Researcher: The target is a cytochrome c domain-containing protein from Burkholderiaceae: MTRTTAIGLVLVAVTSLVRAQNACEPASLGCAIFNGQHPMTAHLRDDDRALPSWTTRCVNCHAGTSTAAPFAPPLTRDSLLGATRRRGGPISHYDATAFCRAVKDGIDPAGVLLRKSMPRYRITDAECAALWAFVVRP

The starting binder is a nanobody: QLQLVESGGGLVQAGGSLRLSCTASGSDIDMGWFRQGPGKEREFVAVIRYSDGSTYYVDSVKGRFTISRDNAKNTLYLQMNSLKSEDTAVYYCAANPLDDPGPSYWGKGTRVTVSS

This is the structural model for those sequences.
């Protein structure tokens, strides 16, 4: 009885720790980019120096915690696809092309520059398509 | 679990100075400062790399702010000189353990108010 109980407790503890550290289930490239498991090179507007990659993870600003709201607009299907007034400008919505221009160049769907605080990412078309699919998934 | 505790915020007149501190519960971590002004999105301020002590600053604070760390105390500092009203914000300590992908860790923030 004691030997079986000790083995069972160790396995449960190990699986619980591994599960708590995995932010993407099921795994996808888009989720990995969003959460920083797939690091991205980015820089601030008007600055050609790359930021340390940990500072530019999407999740750092666009996701809340159990105790705090997000620091930037949520990147969800409703917030992106919905036609809404953005930054006091014209009503607009994202599609994949507009989203990827915003991530690469910092230009929103209405042609407005995003604030310097939103990094501009060196991201391939395939990586950006994966990120778009993740953020707009139902 | 990494915990971060900021201190040193307060009310200061324009042209004045403040020093912020952030004490971390772990070691071998990259650390930095972000801030969020009234009605604004959170923005990057400064970072110091654990491995070589190299620093990066947003242009609006270069020459006025200095980031540093005391590894023996696991404490990050931000010396803020020549403060301007646009520096008014809640300042957040952020950290990431080395080689740890996923969300970074954040403090609760310390408020800095710069009066003219």
């Amino acid at each position: 009885m004691t030997r079986t109980t000790a083995i069972g407790l160790v396995l449960v503890a190990v699986t619980s720790l591994v599960r708590a550290q995995n932010a993407c289930e099921p795994a996808s490239l888009g989720c990995a980019i969003f959460n920083g498991q797939h690091p991205m090179t980015a820089h601030l507007r008007d600055d050609d120096r790359a930021l340390p990659s940990w500072t530019t993870r999407c999740v750092n600003c666009h996701a809340g915690t159990s105790t705090a709201a997000p620091f930037a607009p949520p990147l969800t299907r409703d917030s992106l696809l919905g036609a809404t007034r953005r930054r006091g400008g014209p009503i607009s919505h994202y599609d994949a092309t507009a989203f990827c221009r915003a991530v690469k160049d910092g230009i929103d769907p209405a042609g407005v520059l995003l604030r310097k605080s939103m990094p501009r990412y060196r991201i391939t078309d395939a990586e950006c398509a994966a990120l778009w699919a993740f953020v707009v998934r139902p | 679990q990494l915990q971060l505790v900021e201190s040193g915020g307060g009310l200061v007149q324009a042209g004045g100075s403040l020093r912020l501190s952030c004490t971390a519960s772990g070691s071998d971590i990259d650390m930095g400062w972000f801030r969020q002004g009234p009605g604004k999105e959170r923005e990057f301020v400064a970072v110091i790399r654990y491995s070589d002590g190299s620093t990066y600053y947003v242009d609006s604070v270069k020459g006025r702010f200095t980031i540093s760390r005391d590894n023996a105390k696991n404490t990050l500092y931000l010396q803020m000189n020549s403060l301007k009203s646009e520096d008014t914000a809640v300042y957040y300590c952020a950290a990431n353990p080395l080689d740890d992908p996923g969300p970074s860790y954040w403090g609760k923030g310390t408020r800095v108010t710069v009066s003219s």

Where do they meet?

Modeller: Every structure and change in binding here is computed rather than measured, and numbering is sequential along each chain, with no antibody scheme. Binder D30, V47, A94, N96 and S104 surround W54, on a target helix. The binder's CDR3 loop hydrogen-bonds to target N35, R57 and N60, while its framework rests against target L51 and F71. This design is our first baseline.

Researcher: I need a binder at least as good as the baseline. Does P101->N clear that bar?

Modeller: Yes, it is predicted to match it. This CDR3 position lies against target Q37 as either proline or asparagine, so the rigid ring seems dispensable. Binder R42 gains a hydrogen bond to the backbone of target N60, without net benefit. The baseline stays.

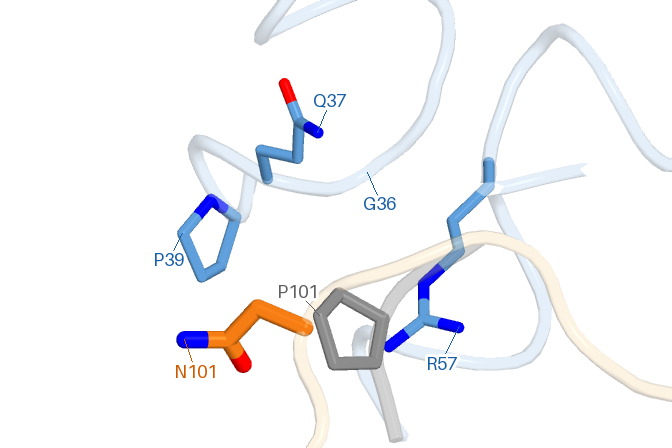
P101->N, with the old side chain in gray, the new one in orange, and target G36, Q37, P39 and R57 in blue. Dashes in these pictures mark polar contacts in a single prediction; the text goes by what most predictions agree on, which may be fewer bonds.

Researcher: True or false: G32->R would outperform the baseline.

Modeller: False, it is expected to underperform. The glycine, just after CDR1, only grazes target W54. The arginine variant cannot be placed reliably, so its contacts are unknown, but a long, charged side chain may not fit there.

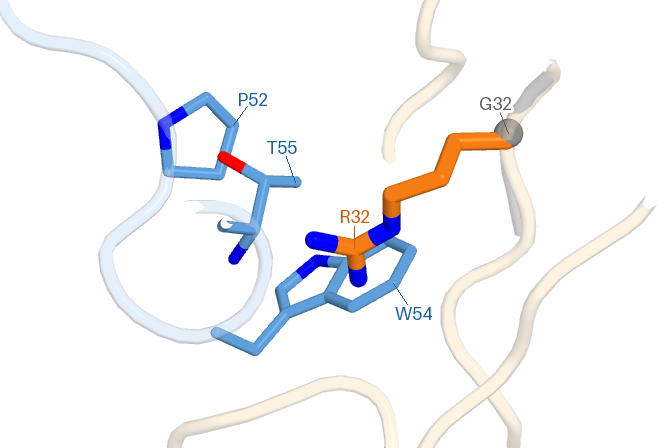
G32->R laid onto the earlier pose, with target P52, W54 and T55.

Researcher: Does binding rise after N96->M + G102->N?

Modeller: No, predicted binding falls. In the baseline's CDR3, N96 touches target W54 and hydrogen-bonds to target R57, while the backbone of binder G102 bonds to target N35 and R57. The variant has no dependable pose. Losing the amide or glycine's flexibility could each be responsible.

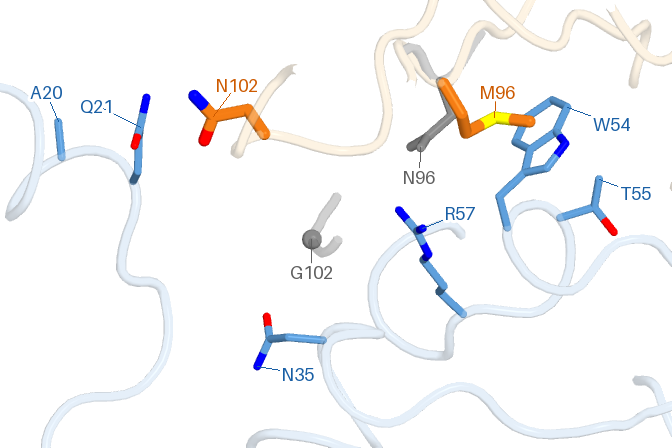
N96->M + G102->N laid onto the earlier pose, with target N35, W54, T55 and R57.

Researcher: Up, down or flat: how does A95->F affect binding?

Modeller: Down, in the prediction. This alanine at the base of CDR3 hardly reaches target W54. Where the variant sits is uncertain, though a bulky ring could plausibly distort the loop.

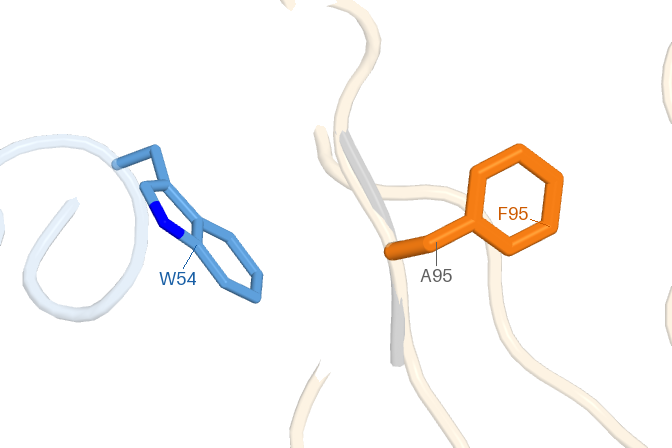
A95->F laid onto the earlier pose, with target W54.

Researcher: Should V47->I be considered a downgrade?

Modeller: Yes, a predicted downgrade. The valine, just before CDR2, nestles against target P52 and W54. Isoleucine adds only one carbon, yet no convincing complex emerges, which suggests a tight fit.

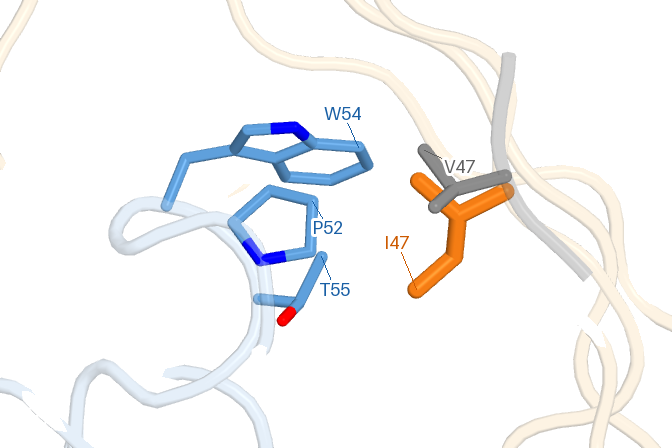
V47->I with target P52, W54 and T55.

Researcher: True or false: with D30->F, the binder no longer binds as well as the baseline.

Modeller: True, it is modelled to bind less well. The CDR1 aspartate lies against target W54. Phenylalanine could in principle stack on tryptophan, but the variant gives no trustworthy arrangement to support that.

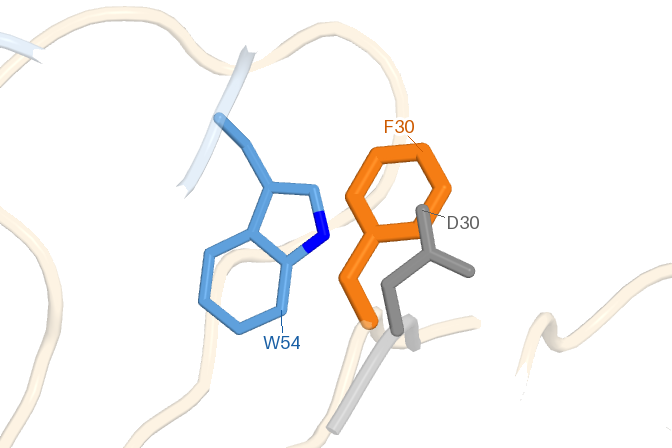
D30->F with target W54.

Researcher: Is Y56->R + N96->D at least as good as the baseline?

Modeller: No, it is predicted to fall short. Binder Y56, just past CDR2, hydrogen-bonds to target D47 and leans on target R49 and L51. Arginine might pair with target D47, and the new aspartate with target R57, but no reliable pose shows either. The two substitutions' effects cannot be separated.

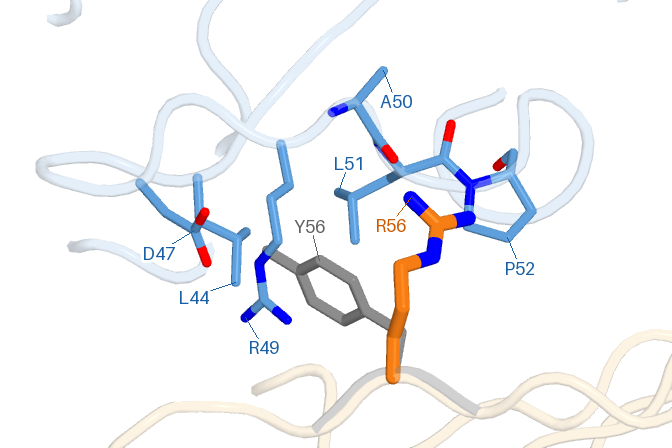
Y56->R laid onto the earlier pose, with target D47, R49 and L51.

Researcher: True or false: P101->T would outperform the baseline.

Modeller: True, it is computed to bind better, and becomes the baseline. Threonine keeps proline's contact with target Q37 and also reaches target G36. Since asparagine only ties here, the benefit probably comes from threonine's compact, branched shape more than from removing proline.

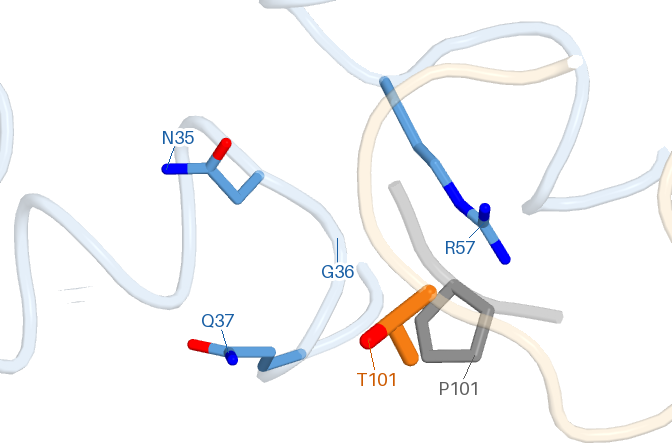
P101->T with target N35, G36, Q37 and R57.

Researcher: Determine whether binding rises after Y105->F.

Modeller: No, predicted binding stays flat. The tyrosine, at the end of CDR3, touches and hydrogen-bonds to target R19. Phenylalanine lacks the hydroxyl and holds no lasting contact, so that interaction appears to contribute little. The baseline keeps tyrosine.

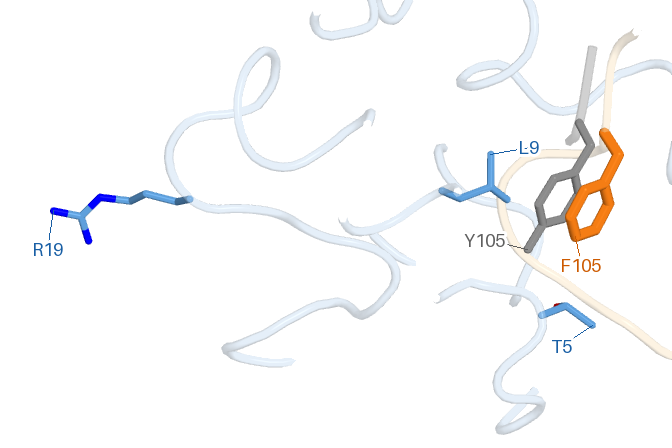
Y105->F with target T5, L9 and R19.

Researcher: Up, down or flat for P97->R?

Modeller: Up, by a large predicted margin, and it joins the baseline. Neither residue at this CDR3 position steadily touches the target, so direct contacts don't explain it. The binder shifts: its D30 gains a hydrogen bond to target W54, and its F34 meets target N60 and C61. Binder D59 moves away from the like-charged target D47, while binder R42 and G102 lose contacts with target F71 and N35, respectively. The substitution may reshape the loop and so reseat the binder.

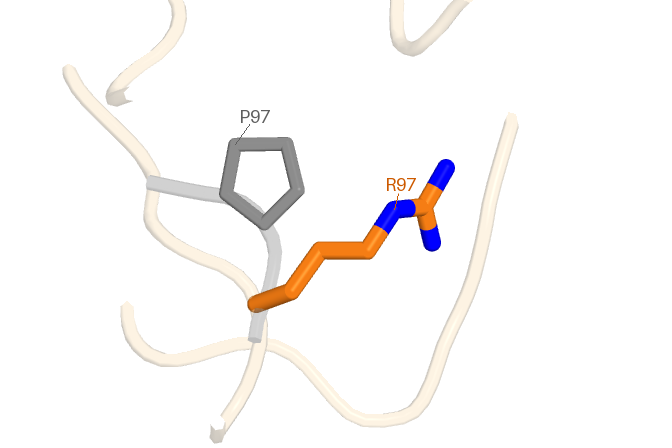
P97->R, with no target residue close enough to be drawn.

Researcher: Would A94->F count as a downgrade?

Modeller: No, essentially a lateral move in the prediction, so alanine stays. Both residues, at the start of CDR3, touch target W54. The binder moves, perhaps to accommodate the ring: its E41 gains a salt bridge with target R87, but its D30 loses the hydrogen bond to target W54. Such trades may cancel out.

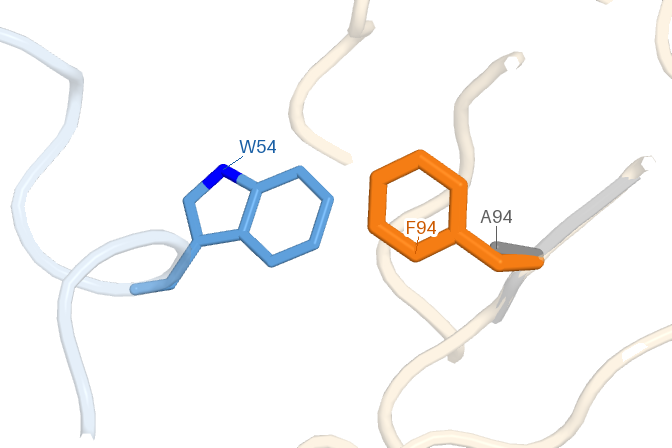
A94->F with target W54, the old binder laid onto the new pose.

Researcher: True or false: with T55->A + T101->Q, the binder no longer binds as well.

Modeller: True, it is expected to bind far less well. Binder position 55, in CDR2, only brushes target R49 either way. Binder T101 touches target P39 in the current pose, whereas glutamine finds no stable partner, and binder D30 loses its hydrogen bond to target W54. That points toward position 101 without isolating it.

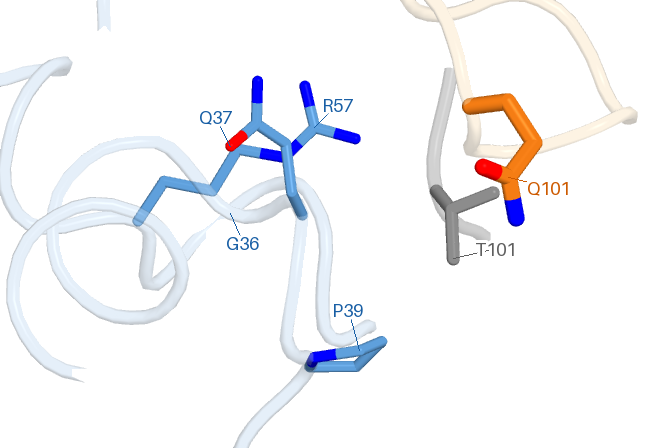
T101->Q with target G36, Q37, P39 and R57.

Researcher: Does I29->Y + D100->S clear the bar set by the baseline?

Modeller: Yes, it is predicted to surpass it, and both substitutions carry forward. Binder position 29, in CDR1, has no consistent target contact before or after. In CDR3, serine loses aspartate's hydrogen bond to target S53 but keeps the backbone bond to target R57. The pose shifts, bringing binder Q36 onto target F71 and binder R42 onto target N60 and C61, which binder F34 leaves. Neither substitution can be credited alone.

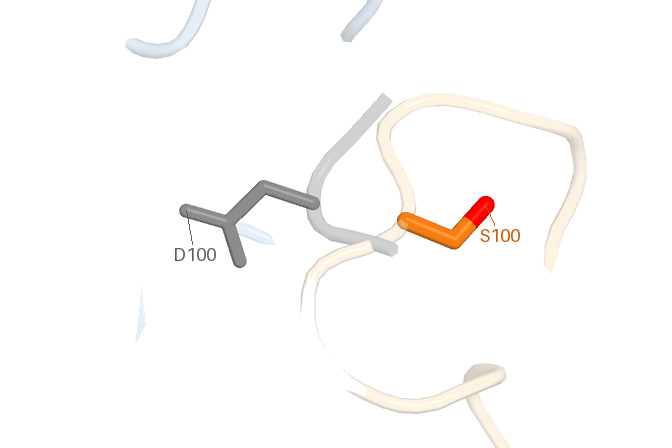
D100->S, the old binder laid onto the new pose, with no target residue near enough to draw.

Researcher: True or false: N96->M alone would outperform the baseline.

Modeller: False, its modelled binding is far worse. Methionine still touches target W54 and reaches target N60, but cannot replace asparagine's hydrogen bond to target R57. The binder shifts, and its F34, Q36 and E41 lose contacts with target T55, F71 and A72, respectively. The short amide may help hold the pose.

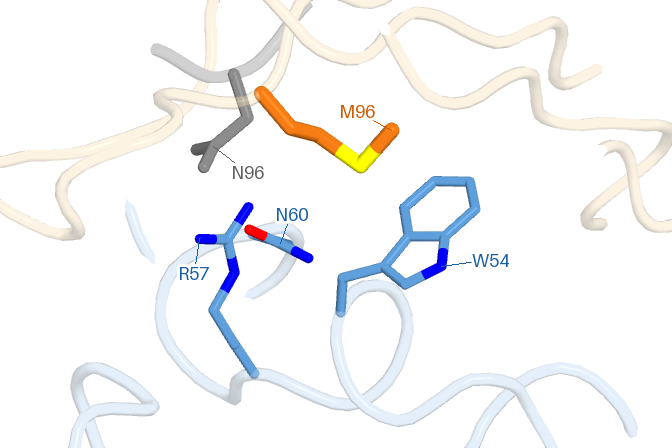
N96->M with target W54, R57 and N60, the old binder laid onto the new pose.

Researcher: Does binding rise after G32->S + Y105->I?

Modeller: No, computed binding stays flat, and the baseline stands. Serine contacts target W54 more fully than glycine, while binder V47 loses touch with that tryptophan. Isoleucine gives up a now marginal contact with target R19. At least in this pairing, binder position 32 seems to accept a small side chain.

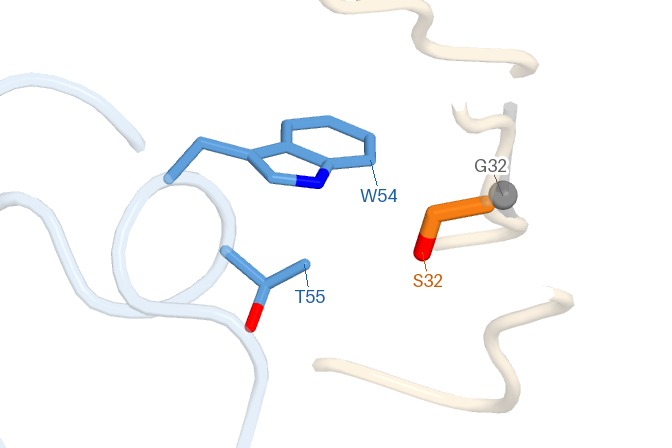
G32->S with target W54 and T55.

Researcher: Up, down or flat: what does A94->F do on the present baseline?

Modeller: Down, sharply, in the prediction. Alanine touches target W54, but phenylalanine now holds no target contact. The binder repositions, with its Q36 leaving target F71 and its E41 leaving target A72. The same substitution is neutral before I29->Y + D100->S, so tolerance for the ring apparently depends on the surrounding loops and pose.

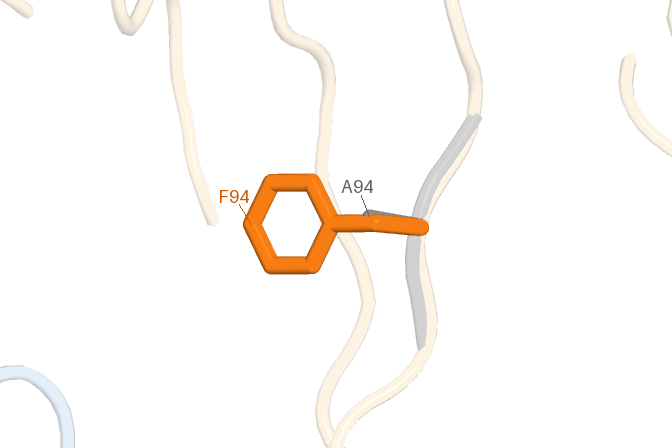
A94->F, the old binder laid onto the new pose, with no target residue within drawing range.

Researcher: Should S104->Y be considered a downgrade?

Modeller: Yes, a large predicted one. This CDR3 serine hydrogen-bonds to target R57 in the baseline. Tyrosine instead bonds to target N60 and lies against target N60 and C61. The binder moves, and its F34, Q36 and E41 come off target T55, F71 and A72. The new local contacts seem a poor exchange for those losses.

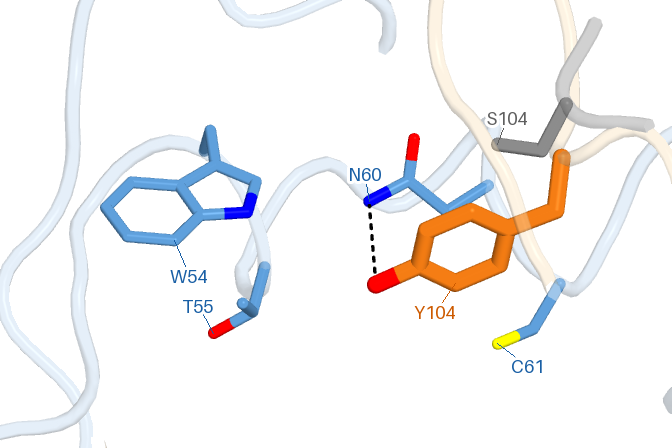
S104->Y with target W54, T55, N60 and C61, the old binder laid onto the new pose.

Researcher: Which design comes out best overall?

Modeller: The one carrying I29->Y + P97->R + D100->S + P101->T, which has a confidently modelled interface and is predicted to bind far better than the start: QLQLVESGGGLVQAGGSLRLSCTASGSDYDMGWFRQGPGKEREFVAVIRYSDGSTYYVDSVKGRFTISRDNAKNTLYLQMNSLKSEDTAVYYCAANRLDSTGPSYWGKGTRVTVSS

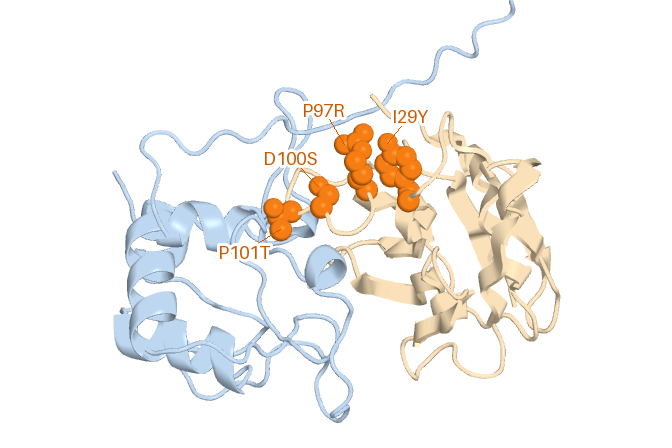
The final complex, with the target in pale blue, the binder in pale orange and the side chains that differ from the start as orange spheres.

Researcher: What does this target want from a binder?

Modeller: The predictions favor compact side chains around target W54, supplied by binder D30, V47, A94 and N96, with glycine or perhaps serine at binder position 32. For target R57 they favor hydrogen bonds from the small, polar N96 and S104 of the binder, along with backbone bonds from its S100 and G102.

Around that center, the binder's aromatic F44 and Y56 cover target L51, and its Q36, R42 and Y92 meet target F71. Threonine is the favored residue of those tried at binder position 101, beside target Q37 and P39. Binder R97 and the pair Y29 and S100 also help, possibly by changing how the nanobody sits.

The predictions argue against extra bulk near target W54, where it is at best neutral, and against trading a hydrogen bond to target R57 for more packing.